Mutational analysis of a nanobody designed against FliT

The target is the flagellar protein FliT from Betaproteobacteria.

Target sequence: MNSFEIITIYEAILATTGQMLKAVQSADWENLIVLERECGRLTKILIINDESKMLSGELRQRKVEIIRQILADDAEIRTLTQPWMVQLQNILSNTVTNVGYFRHRTRQ

Starting nanobody, numbered sequentially like the target: EVQLVESGGGLVQAGGSLRLSCVASGITLNTKYMAWYRQPPGNERDWVATIGERSTHYADSVKGRFTVSRDNAKNTLYLQMNSLEPEDTATYYCWDLVRQIWGQGTLVTVSS

The two are predicted to dock like this:
């Protein structure tokens, strides 16, 4: 996989995280599950191919910028889902409920 | 299962043009991330072009002469090849970047 194909996969991941953020904002949890699976498949392709490829200065800068945007989307997704789960855990803790049961990701 | 089928190859004189097609068949709704490769006789597969949702990239050897495009309604990827040179003689393959699958190839022969 060449440098342009690697960048194209990074762009695909960013498009997917953007769609995931929209799904969270609209409470479209079914779509979020589908998008998370797609993101995982794309990420596996990068793990196999990215570490073996040296990018040029311009493509390297583009890669860094895409990664920053992906991480920003991921952080916002986590922020939008985590506070709701913490509130639920607090309510259920007053009933002596197993905390581990509710520490899983929101899609569980 | 998804299959990629290339067509449009053939014999053409130098300076001529060809348009290759790559049809995705099977249960597929998304061919947003595709590429063209070519394999000259006796050589390795060489990258030609990549098309994403919002970006297109070309090898330097074909830039300005080749154009990749797609028709989402027909689930088809195109390669328009202009100003063909004998060095463009190869078997041309389409590649799905997401599914990691190859087509069977179509032979292009450019005579001098």

All structures and binding effects are predictions from modelled interfaces, not measurements.

The first mutant carries L97P in CDR3, where leucine lies against the target's E5, T8 and I9. It is expected to be a much weaker binder and cannot be placed reliably on the target. Proline probably constrains the loop and reaches less of this helical surface.

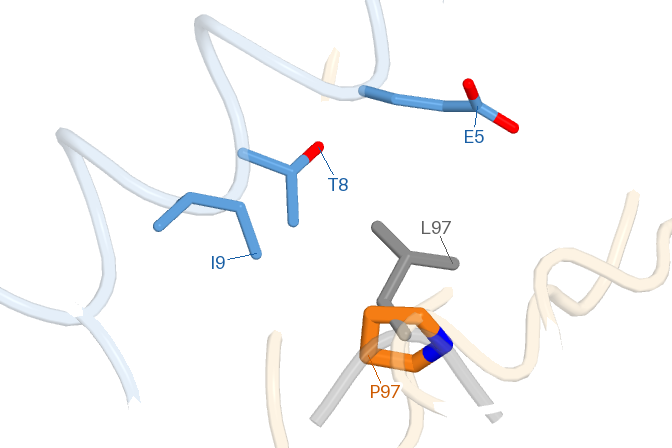
L97P beside target E5, T8 and I9, with the old side chain gray, the new one orange and target residues blue. Dashes in these pictures mark polar contacts in a single prediction; the text follows the consensus of the predictions, so the two can differ.

Y33R/G52S/S55K alters CDR1 and CDR2, where Y33 contacts target T8 and A12, G52 grazes T8, and S55 hydrogen-bonds to E11. The calculation strongly disfavors it. No dependable pose emerges, and the loss cannot be assigned to one mutation.

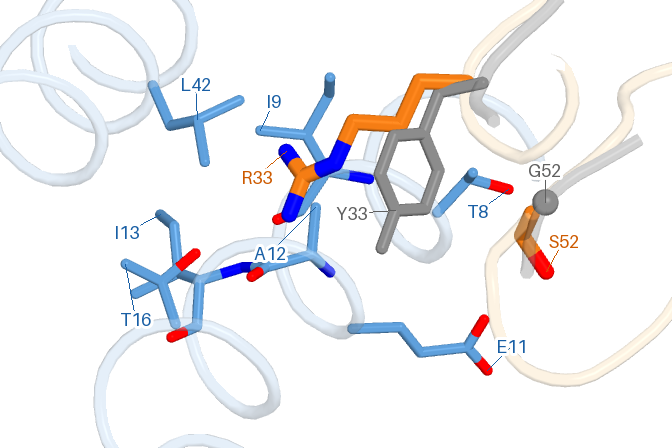
Y33R and G52S laid onto the earlier pose, near target T8, E11 and A12.

G52T alone replaces the glycine that skims target T8. The result is a large predicted loss, with the binding mode uncertain. A side chain branching so near the backbone may suit this loop poorly.

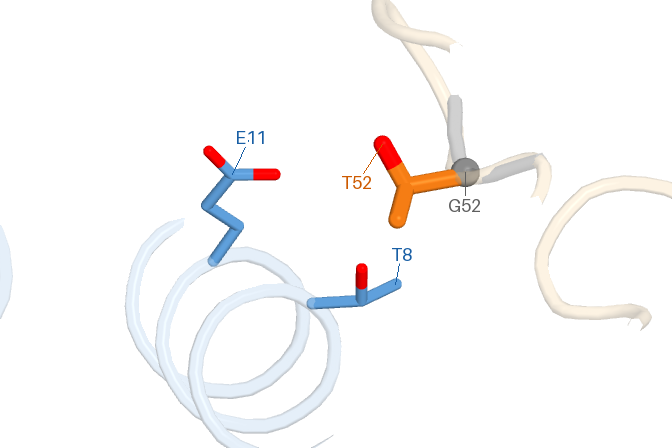
G52T laid onto the earlier pose, with target T8 and E11.

I51V shortens a CDR2 residue that has no consistent target contact. Predicted binding is improved, and this mutant becomes the current lead. The valine only brushes target T8, but the binder's E53 now contacts E11 and hydrogen-bonds to it through the backbone, while R54 meets target R62. L97 loses target I9. The benefit seems indirect, perhaps a resettling of CDR2.

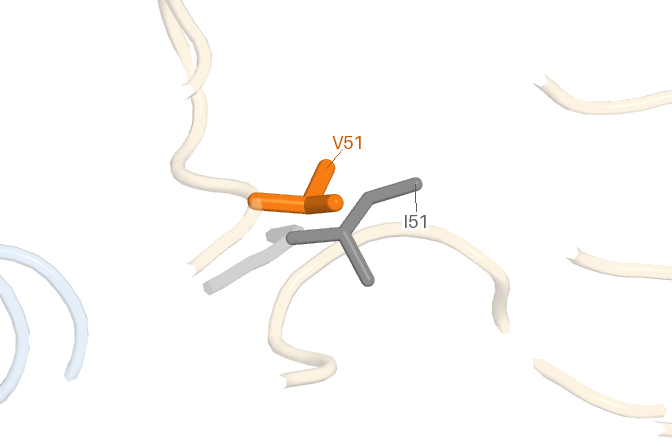
I51V, with no target residue close enough to be drawn.

G52K puts lysine in place of the glycine, now lightly touching target T8 and E11. This mutant is a far poorer predicted binder than the current lead. Lysine might in principle pair with E11, but no credible pose supports this or explains the loss.

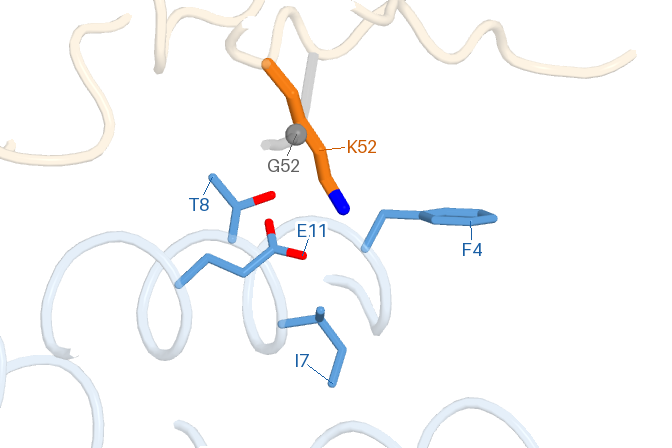
G52K with target F4, I7, T8 and E11.

H57V changes the CDR2 histidine resting against target F4. Predicted binding is sharply reduced, and the placement is unreliable. Valine probably cannot cover the phenylalanine as the longer, flat histidine does.

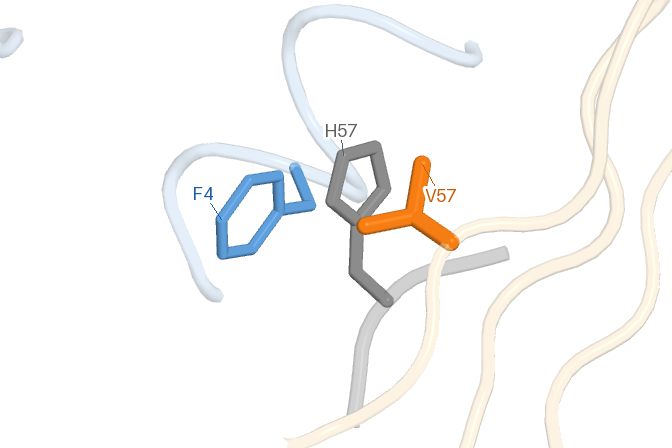
H57V beside target F4.

T31L/T50N/L97I spans all three CDRs. T31 has no steady partner, T50 contacts and hydrogen-bonds to target E5, and L97 lies against E5 and T8. The mutant is expected to be a stronger binder and becomes the current lead. L31 stays off the interface, N50 lightly touches target F4, E5 and T8, and I97 reaches I9 as well as E5 and T8. The restored hydrophobic contact may help, although no mutation is isolated.

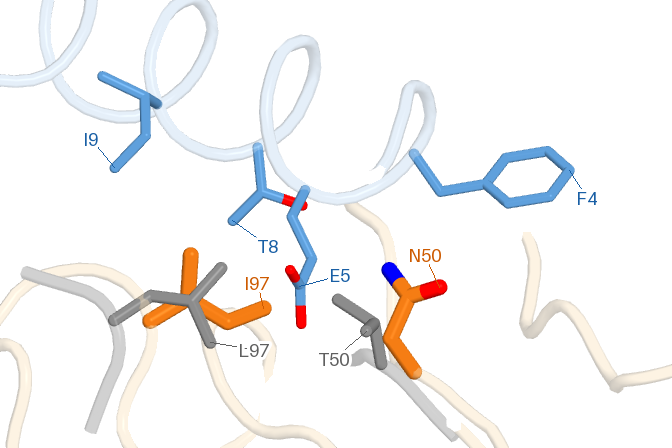
L97I and T50N with target F4, E5, T8 and I9.

Y33I/V51K/Q100Y replaces Y33 over target T8 and A12, V51 at the fringe of T8, and Q100, in CDR3, against I45. The calculation disfavors it. The pose shifts, with I33 adding target I9, K51 still skimming T8, and Y100 only brushing I45, I48 and N49. The binder's I97 loses T8, and V98 loses a backbone hydrogen bond to target R41, which may outweigh the new contacts.

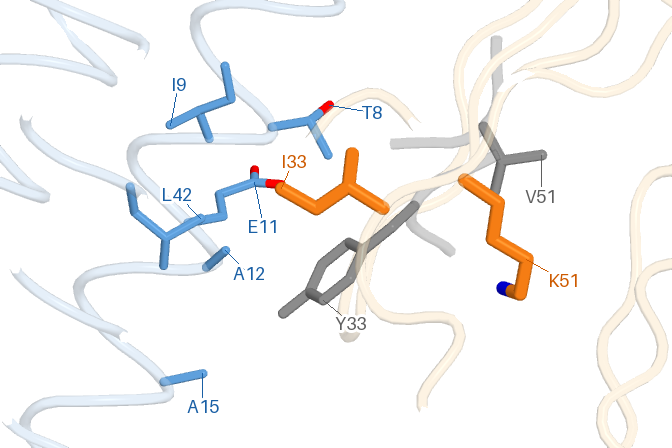
Y33I and V51K near target T8, I9 and A12.

In N50D/R54L/R99Q, the original N50 grazes target F4, E5 and T8, R54 lies against the like-charged R62, and R99 skims R41. The outcome is a predicted loss. D50 hydrogen-bonds to target N2 but presses a negative charge against E5, a plausible penalty. L54 has no steady contact, Q99 brushes target E38 and R41, and the binder's Y33 and I97 lose A12 and I9, respectively.

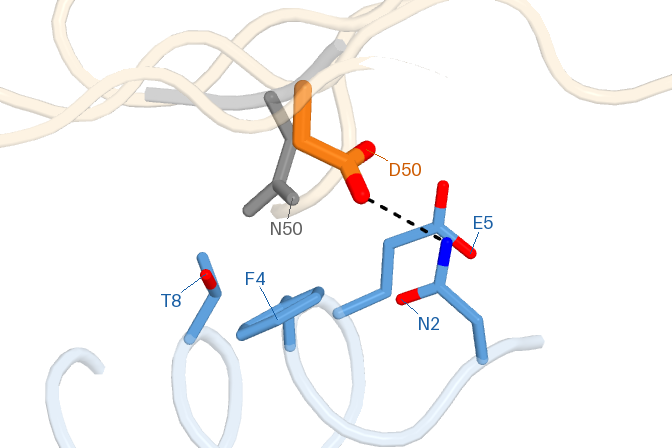
N50D with target N2, F4, E5 and T8.

N50T/E53L/I97L restores two starting residues and replaces E53, whose backbone hydrogen-bonds to target E11 despite their like charges. N50 lightly touches target F4, E5 and T8, and I97 covers E5, T8 and I9. This is a poorer predicted binder. T50 contacts E5 and L97 keeps isoleucine's partners, but L53 only grazes E11. Losing the hydrogen bond may cost more than relieving the repulsion gains.

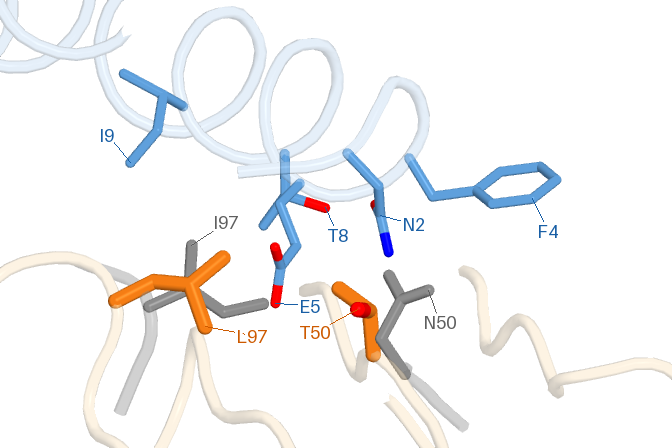
I97L and N50T near target F4, E5, T8 and I9.

Y33R/E53Y/W95L changes Y33 over target T8 and A12, E53 against E11, and the CDR3 tryptophan that brushes E5. Predicted binding is reduced. R33 keeps only T8, Y53 contacts E11 without the backbone hydrogen bond, and L95 still skims E5. Either lost interaction could contribute.

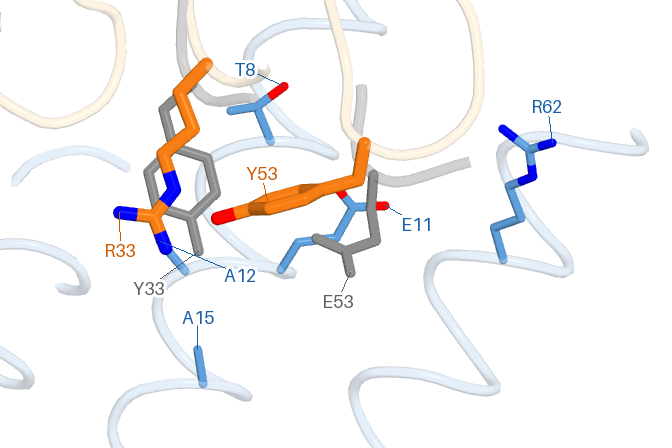
Y33R and E53Y near target T8, E11 and A12.

Y33V/W95T/R99G shrinks Y33, which covers target T8 and A12, along with W95 and R99, which lightly touch E5 and R41, respectively. The mutant is expected to be a far weaker binder. Its pose is unresolved, possibly because so much contact surface and loop support disappear together.

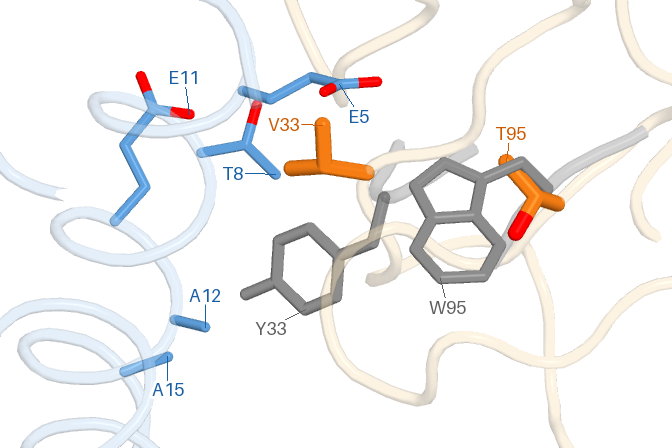
Y33V and W95T laid onto the earlier pose, near target E5, T8 and A12.

Y33F removes only the hydroxyl from the ring over target T8 and A12. It brings a predicted loss. Phenylalanine keeps both partners and adds E11, so the contacts offer no explanation, though the hydroxyl may suit these partly polar surroundings.

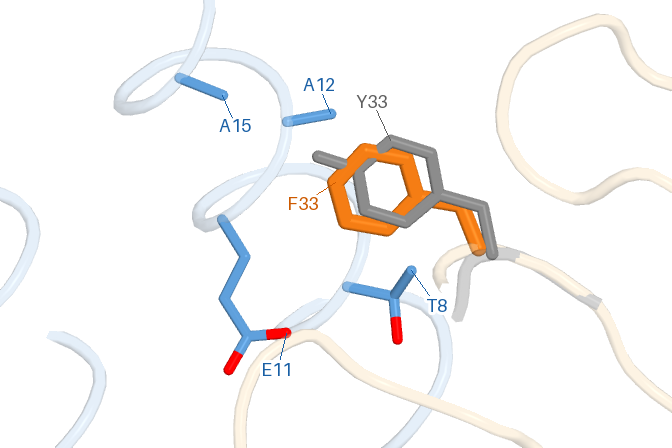
Y33F with target T8, E11, A12 and A15.

Q100Y, now on its own, replaces the glutamine against target I45. It is strongly disfavored by the calculation. Yet the tyrosine keeps I45, reaches target M1 and hydrogen-bonds to N49, while the binder's W95 settles against E5. These added contacts do not account for the result.

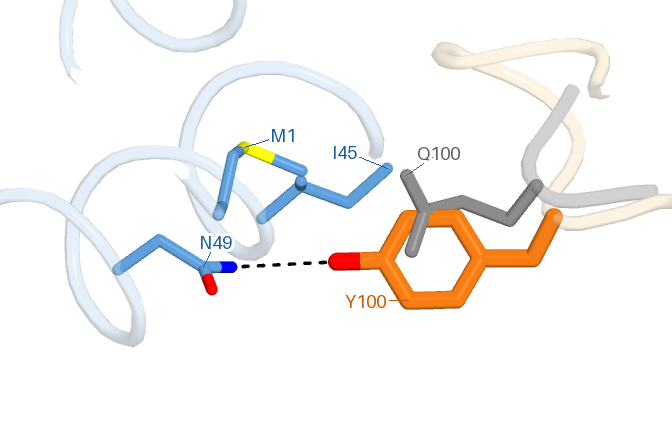
Q100Y with target M1, I45 and N49.

I97Y puts an aromatic ring where isoleucine meets target E5, T8 and I9. Predicted binding is essentially unchanged, and the current lead is retained. Y97 keeps T8 and I9, the binder's L29 reaches target Q19, and Y33 trades T8 for E11 and A15. Meanwhile, framework Y37 loses its packing with E5 and V98 its hydrogen bond to R41, so gains and losses appear to cancel.

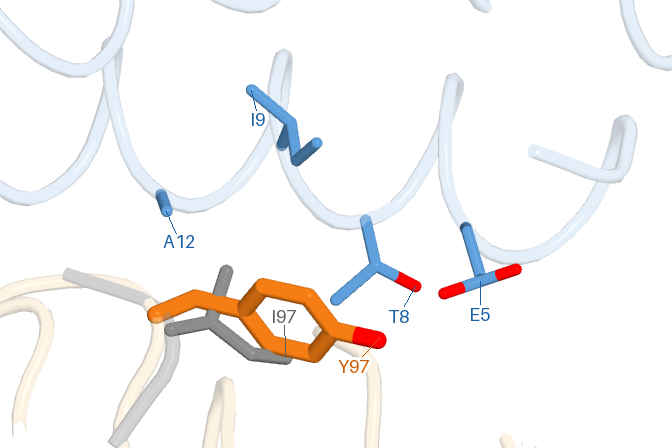
I97Y with target E5, T8, I9 and A12, the old binder laid onto the new pose.

G52Y adds a large ring where glycine skims target T8 and E11. The result is a predicted gain, and the mutation is kept. Y52 lies against target F4, I7 and E11 and hydrogen-bonds to E11. The binder's W95 gains M1 and E5, and Y33 trades A12 for E11, while W47 loses F4 and R54 leaves the like-charged R62. Tyrosine probably succeeds by pairing a ring for the hydrophobic patch with a hydrogen-bonding tip, a combination threonine and lysine lack.

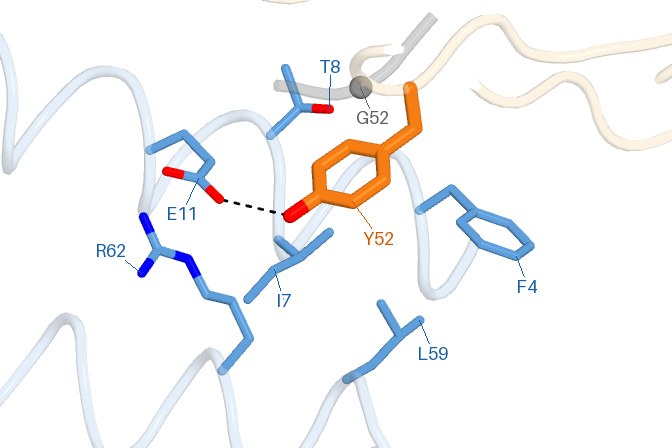
G52Y with target F4, I7, T8 and E11.

The best design overall is this mutant, carrying T31L/T50N/I51V/G52Y/L97I. It is a far better predicted binder than the starting nanobody, and its interface is modelled with confidence.

Final sequence: EVQLVESGGGLVQAGGSLRLSCVASGITLNLKYMAWYRQPPGNERDWVANVYERSTHYADSVKGRFTVSRDNAKNTLYLQMNSLEPEDTATYYCWDIVRQIWGQGTLVTVSS

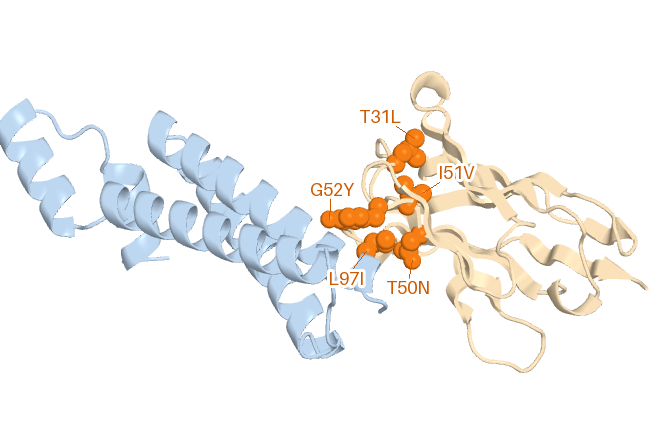
The final complex, with the target pale blue, the binder pale orange and side chains differing from the start as orange spheres.

The predictions favor a binder that covers the target's first helix from F4 to A12. In CDR2, they favor tyrosine at 52 to span target F4, I7 and E11, histidine at 57 against F4, and the smaller valine at 51. Target E5 accepts hydrogen bonds from the binder's Y37 and N50 in the final model, suggesting neutral polar partners there. Tyrosine is preferred at binder position 33, over T8 and E11. In CDR3, position 97 suits a sizeable, mainly hydrophobic side chain, with isoleucine and tyrosine comparable. W95 meets target M1 and E5, V98 touches A12 and bonds to R41 through its backbone, and Q100 rests against I45.

The calculation disfavors proline at binder position 97, threonine or lysine at 52, valine at 57, phenylalanine at 33 and tyrosine at 100. Aspartate at 50 and replacements of E53 are also suspect, though tested only in combination. Additional contacts alone do not ensure a predicted gain.